User: An arginine juts from a helix of my target, an archaeal HEPN domain protein, with a second arginine beside it. I have an 81-residue minibinder for this surface.

Target sequence: MGTFKEHLDLANERFDSAERLFGEGLEHTAAHLFVNAVVNYHNAACLKFLGRLPGHKQHSDVSYFKEIAKFIGEEYPPYKAAYEFLMSHKSQVDYDVGLSLSSAEQIRRRARKVREIIEPLL

Starting binder: NKWNKIAEFLQNAESSLKKAKSDASRVAVMKDSVEDVGDLFKRLGFTRKEQEAVFKKAKKLFLKFGIDEKIIEKEMQKVLQ

Predicted structure:
Amino acid sequence: MGTFKEHLDLANERFDSAERLFGEGLEHTAAHLFVNAVVNYHNAACLKFLGRLPGHKQHSDVSYFKEIAKFIGEEYPPYKAAYEFLMSHKSQVDYDVGLSLSSAEQIRRRARKVREIIEPLL
Amino acid sequence: NKWNKIAEFLQNAESSLKKAKSDASRVAVMKDSVEDVGDLFKRLGFTRKEQEAVFKKAKKLFLKFGIDEKIIEKEMQKVLQ
Repeated sequence: MGTFKEHLDLANERFDSAERLFGEGLEHTAAHLFVNAVVNYHNAACLKFLGRLPGHKQHSDVSYFKEIAKFIGEEYPPYKAAYEFLMSHKSQVDYDVGLSLSSAEQIRRRARKVREIIEPLL
Repeated sequence: NKWNKIAEFLQNAESSLKKAKSDASRVAVMKDSVEDVGDLFKRLGFTRKEQEAVFKKAKKLFLKFGIDEKIIEKEMQKVLQ
């Protein structure tokens, strides 16, 4: 189990790489990295505020999200909506062979929103 | 074809709205969806009249999920050109 800082560093590395790849026209690979970066941002927040990582079954469980809601504050609804959108696309970015540019842009927008909400709290 | 992208947008927006379980979450989903379609309008070259036609359909969807009409119209106005 790494520190929250180590998870944050990995999240930023993946996010920055995703932005670069997106700009190079590799939108499906970028989307994959955006989704994984968001998991790292969420894990960093869980480690900092709760002292533990979510289990694999809990990353989409609404009741688990409520434990960090008070630390996120008024941005919790847009954070949760963005995160849930990204997780609903995880199978598509990992296993499908044809991610549209429109879907990749939608993924990028929500990944940016998650970062914008979480990073200032860390 | 640009109209196929609108159909996909509406399907994705409805799917996200079904998953949202609070009024605040549904508003957040609507705001995200309106931003998404705004990008489609710019990228695919929708005229103002075409944008208004799309928003008529999208507004009907958002109203179906109980989102306040004034909030919907405010967000749509931010992206109309």

How do they meet?

Model: All structures and binding effects here are computed, and none is measured. The binder's second helix presents acidic D32, E35, D36 and D39 to the target's basic R109, R110 and K113. Binder A24 and A28 rest against target P77, while binder R43 pairs with target E105. This is our first template, meaning the best design so far, to which each new replacement is applied.

User: Can I order K19L/D39K without worrying about losing binding?

Model: No, binding is predicted to drop. Binder K19, in the first helix, only grazes target S88, but D39 forms a salt bridge with target R109. Lysine there may repel the arginine, though this design has no reliable pose to confirm it.

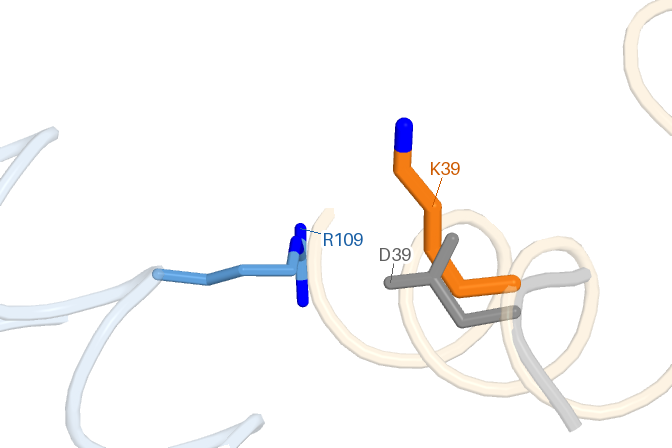
D39K beside target R109, with the old side chain gray, the new one orange and target residues blue. Only one of the repeated predictions is pictured each time, with dashes for its possible hydrogen bonds; a bond that most other predictions lack is treated as absent in the text.

User: Is the binder improved by A24W/R43N?

Model: It appears not; predicted binding worsens. Tryptophan may crowd target P77, and asparagine cannot keep binder R43's salt bridge to target E105. The design's placement is uncertain, and either replacement could be responsible.

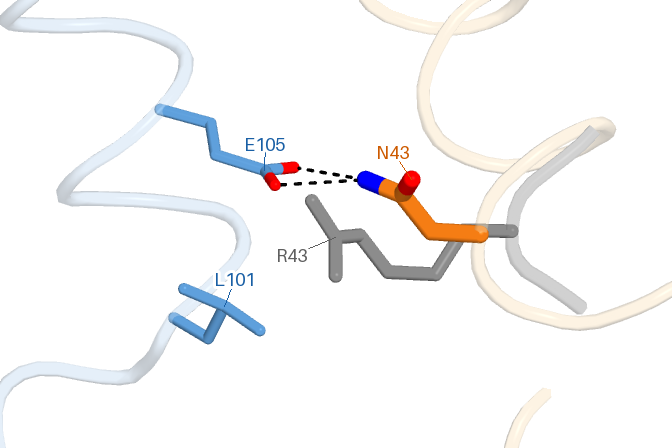
R43N with target L101 and E105.

User: Does the K19S/E35W variant hold on to the target more tightly?

Model: Seemingly not; its modelled grip loosens. In the template, E35 lies against target R109 and pairs with K113. Tryptophan removes the charge and adds bulk, but without a dependable pose its effect cannot be separated from that of shortening binder K19.

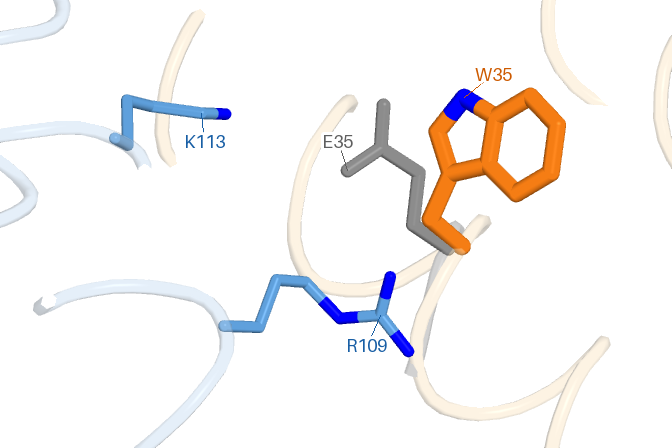
E35W laid onto the template's pose, near target R109 and K113.

User: Can I order F9V/S33E without risking binding?

Model: Yes, binding is expected to improve, and this becomes the template. On the second helix, S33 only brushes target R110, whereas the longer, acidic E33 makes a salt bridge with it. On the first, F9 has no stable contact and V9 lightly touches target Q106. The charge pair is a plausible contributor, though the replacements arrive together.

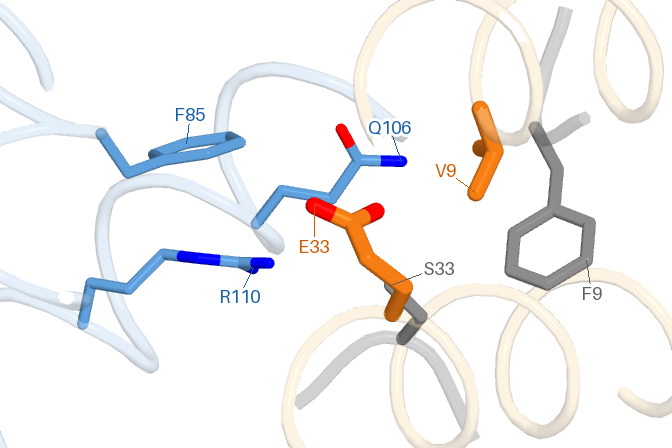
S33E and F9V with target F85, Q106 and R110.

User: Is this template improved by K5N/E35G?

Model: It appears so, by a large predicted margin, and both replacements carry forward. Binder K5 skims target S100, while N5 hydrogen-bonds to target S102. E35 leans on target R109, while G35 hydrogen-bonds to it through the backbone.

Binder E8 also gains hydrogen bonds to target S100 and S103, and binder N12 to target Q106, although A28 leaves target P77. Shedding long side chains may let the first helix settle against this polar patch.

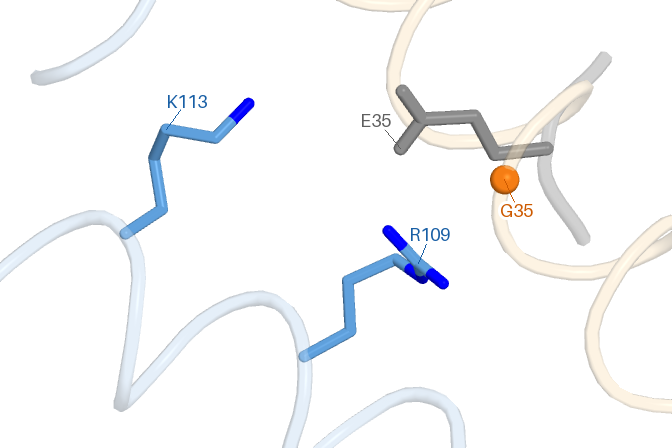
E35G with target R109 and K113.

User: Does the V37F design hold on more tightly?

Model: Seemingly yes, in the prediction, so it becomes the template. Neither valine nor phenylalanine at this second-helix position steadily touches the target, so direct contacts do not explain the gain. Elsewhere, binder N5 adds a hydrogen bond to the backbone of target S102, and binder L40 settles against that serine. Binder D39 comes near the like-charged target E105, and R43 stops nestling against it. The larger ring may adjust the binder's own packing.

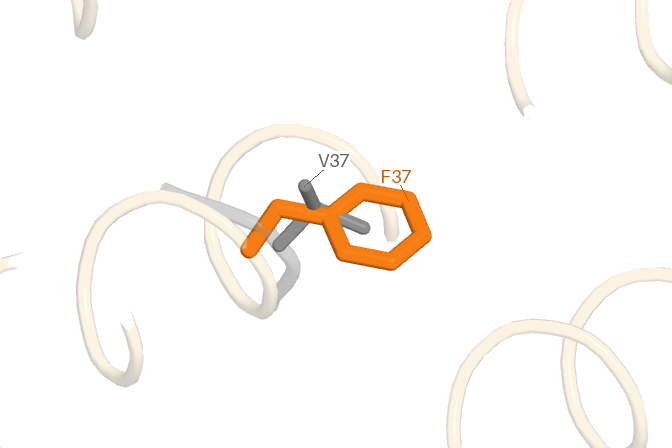
V37F, with no target residue close enough to draw.

User: Can I order N5V/N12V and keep my binding?

Model: No, predicted binding falls sharply, with no trustworthy pose. These first-helix asparagines hydrogen-bond to target S102 and Q106, respectively. Valine side chains cannot do that, which probably leaves the polar patch poorly matched.

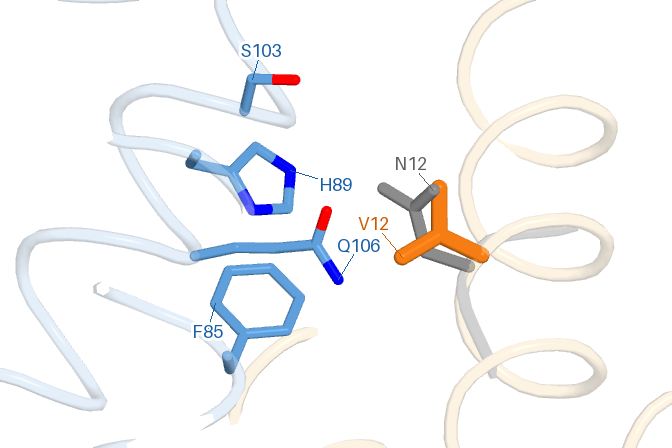
N12V laid onto the template's pose, with target F85, H89, S103 and Q106.

User: Is the binder improved by G35E?

Model: It appears not; computed binding worsens greatly. Glutamate trades the backbone hydrogen bond to target R109 for packing and a salt bridge, and binder R43 again lies against target E105. Yet binder N5 and E8 lose their hydrogen bonds to target S102. This single replacement isolates glycine's value: a side chain here seems to shift the binder, costing more than the charge pair earns.

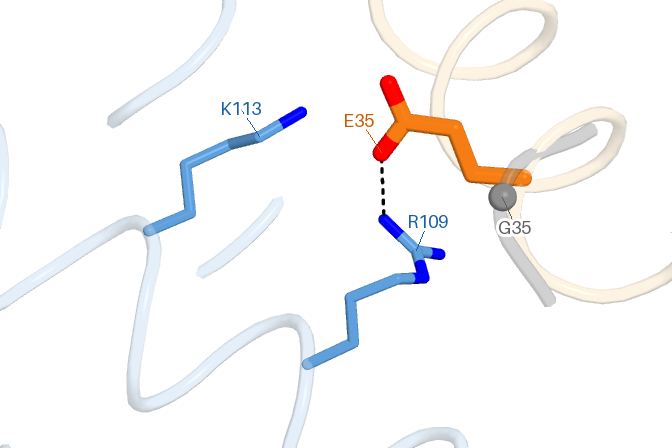
G35E with target R109 and K113.

User: Does K21D/S25D grip the target more tightly?

Model: Seemingly yes; predicted binding improves, making this the template. K21, in the binder's loop, has no lasting contact, and S25, early in the second helix, just grazes target P77. Both aspartates form salt bridges with target K80, and binder A28 returns to P77. The acidic pair plausibly secures this end of the interface.

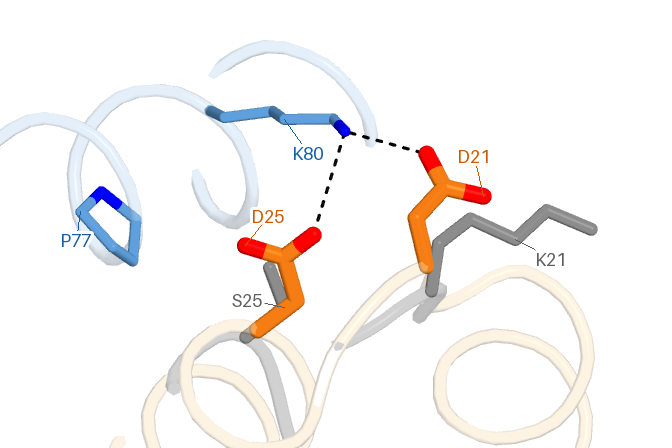
S25D and K21D with target P77 and K80.

User: Can I order D32I/R43V without worrying about binding?

Model: Yes, binding is predicted to improve, and both join the template. Binder D32 touches target R110 and pairs with K113, whereas I32 lies against both R109 and R110. Arginine's hydrocarbon stem can suit such a nonpolar neighbour. Binder R43 gives up salt bridges to target E27 and E105, leaving V43 in faint contact with L101 and E105. Better packing may outweigh the lost charge pairs, but neither replacement is tested alone.

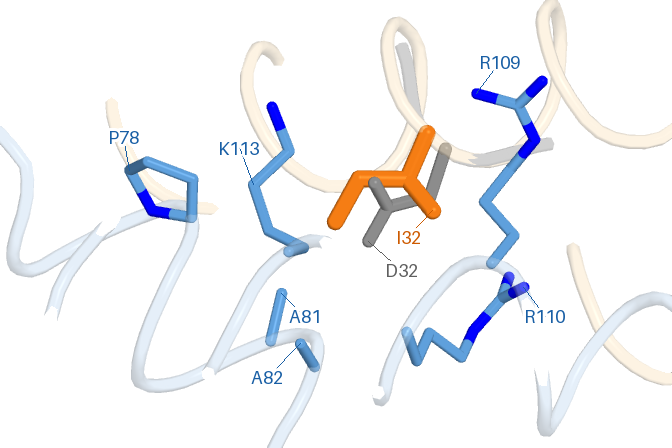
D32I among target P78, A81, A82, R109, R110 and K113.

User: Does E33R/D39L improve the binder?

Model: It appears not; predicted binding is far worse, and no convincing pose emerges. Binder E33 engages target Q106 and R110, and D39 pairs with target R109. Arginine at 33 would face a like charge, while leucine at 39 offers no charge, so both probably suit this basic patch poorly.

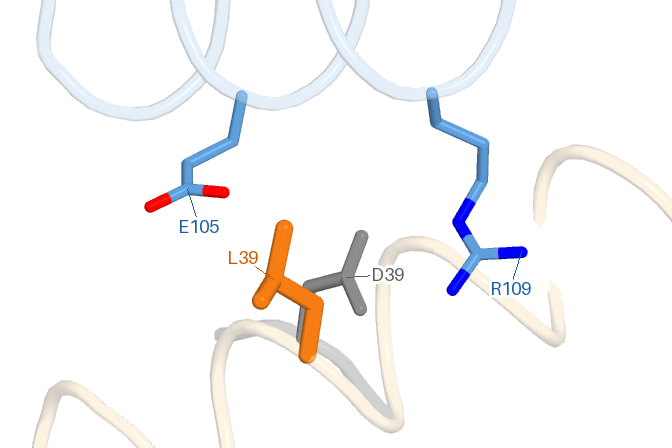
D39L laid onto the template's pose, with target E105 and R109.

User: Does the E33L/G35E design hold on more tightly?

Model: Seemingly not; its modelled grip loosens greatly, and its position is unresolved. Leucine cannot make E33's polar links to target Q106 and R110. However, G35E, facing target R109, is already very costly alone, so leucine's share is unknown.

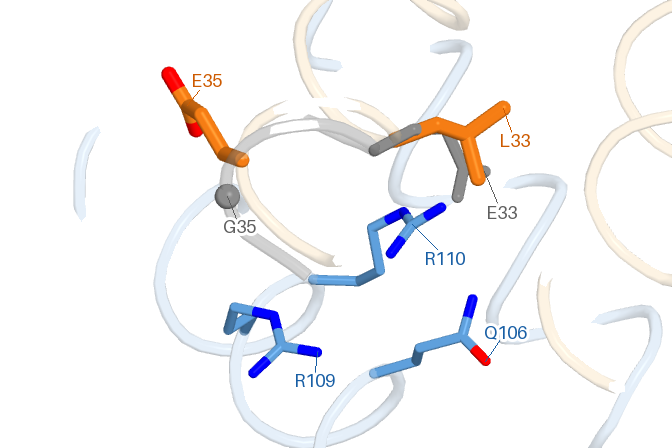
E33L and G35E with target Q106, R109 and R110.

User: Can I order N5T/G35D without losing binding?

Model: No, a steep drop is predicted. Threonine is polar but may be too short to reproduce N5's hydrogen bonds to target S102. Aspartate adds a side chain where the binder's backbone meets target R109. With no reliable pose, both explanations are tentative.

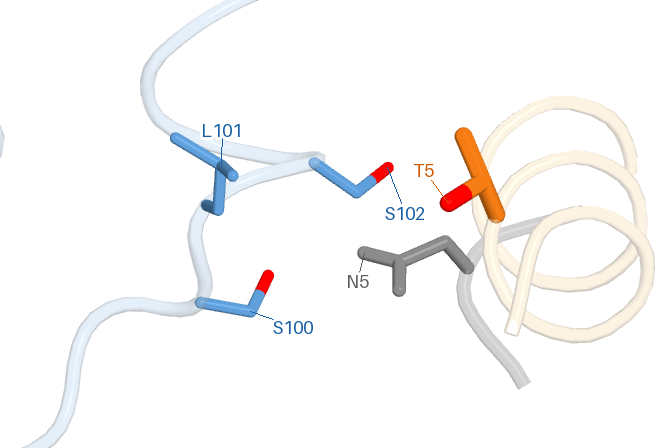
N5T with target S100, L101 and S102.

User: Is the template improved by S16F/A28W?

Model: It appears not; computed binding is much weaker. S16, in the first helix, skims target F85, and A28 fits against target P77 and P78. Large rings may not fit these spaces, though the design cannot be placed well enough to show a clash.

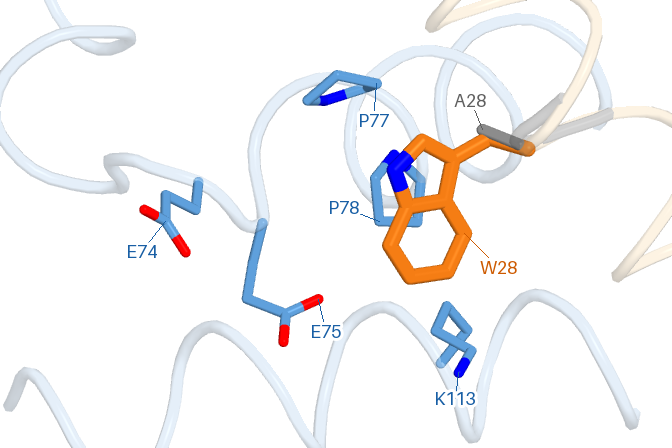
A28W laid onto the template's pose, with target E74, E75, P77, P78 and K113.

User: Does G35E alone give a tighter hold on the current template?

Model: Seemingly not; the predicted grip is far looser. Glutamate again swaps the backbone hydrogen bond for packing and a salt bridge with target R109. Meanwhile binder N5 loses its bond to the backbone of target S102, V9 leaves target Q106, and I32 leaves R109. As before, a locally attractive contact seems to disturb the wider fit.

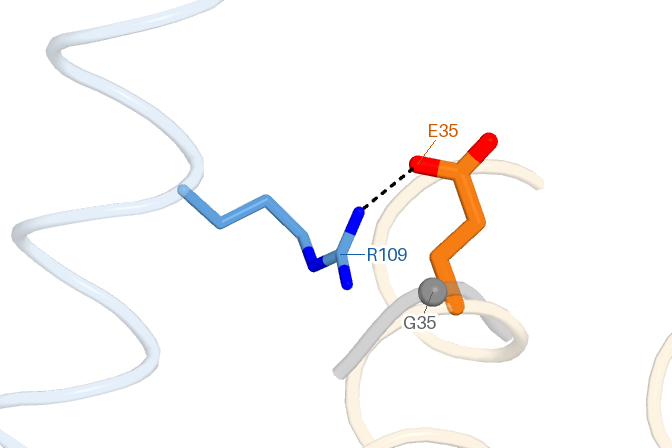
G35E beside target R109.

User: Can I safely order N5M/V43A?

Model: No, binding is expected to fall heavily, and the pose is uncertain. Methionine lacks the amide that N5 offers target S102. V43 only brushes target L101 and E105, so N5M is the likelier cause, though it is not isolated.

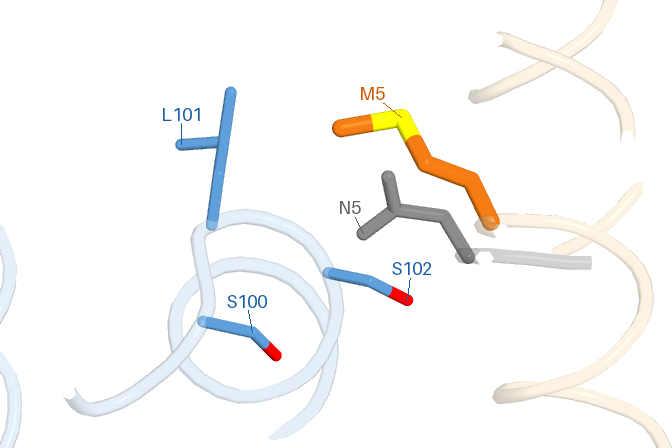
N5M with target S100, L101 and S102.

User: Is the binder improved by E33D/L40R?

Model: It appears not; predicted binding worsens. The shorter D33 keeps the salt bridge to target R110 but loses the hydrogen bond to Q106, as does binder D36. Where L40 rests on target S102, R40 bonds to that serine's backbone and pairs with target E105. Binder N5 rearranges its bonds to S102 and reaches E105, while binder E8 touches S102 without its former hydrogen bond. The new contacts apparently fail to repay the disturbed network.

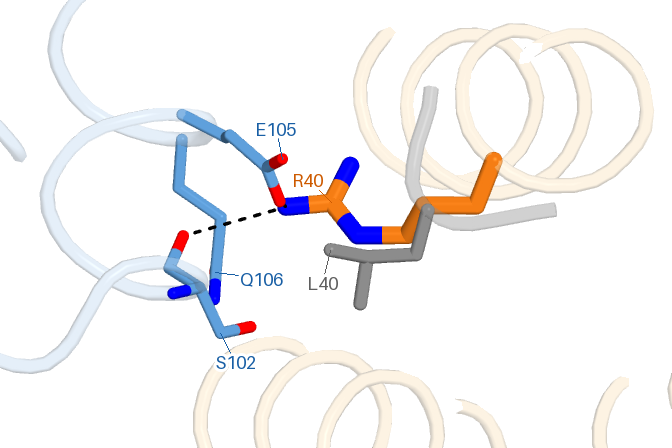
L40R with target S102, E105 and Q106.

User: Which design ranks best overall?

Model: The template carrying K5N/F9V/K21D/S25D/D32I/S33E/E35G/V37F/R43V. It is predicted to bind far better than the start, with a confidently modelled interface.

Its sequence: NKWNNIAEVLQNAESSLKKADSDADRVAVMKIEVGDFGDLFKVLGFTRKEQEAVFKKAKKLFLKFGIDEKIIEKEMQKVLQ

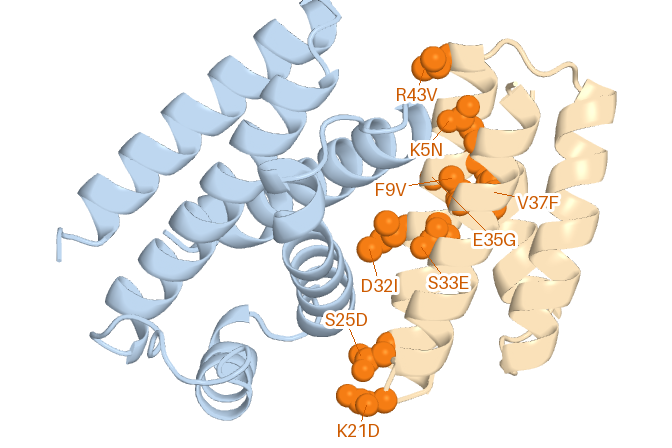
The whole final complex, with the target pale blue, the binder pale orange and side chains that differ from the start as orange spheres.

User: What does this target want from a binder?

Model: The predictions favor hydrogen-bonding side chains on the first helix: N5 and E8 for the serine patch around target S102, and N12 for target Q106. They favor acids at binder 33, 36 and 39 facing target R109 and R110, with glutamate at 33 long enough to reach Q106 too, and aspartates at 21 and 25 for target K80.

Nonpolar binder residues complete the fit: V9 against target Q106, A28 against the prolines, I32 along the arginines, and L40 and L44 against target S102 and L101. Binder F37 seems to help indirectly.

The clearest preference is glycine at binder 35, where glutamate is costly despite its salt bridge. Paired replacements also argue, less directly, against removing the asparagines at 5 and 12, putting positive charge at 33 or 39, or adding bulky rings beside target P77.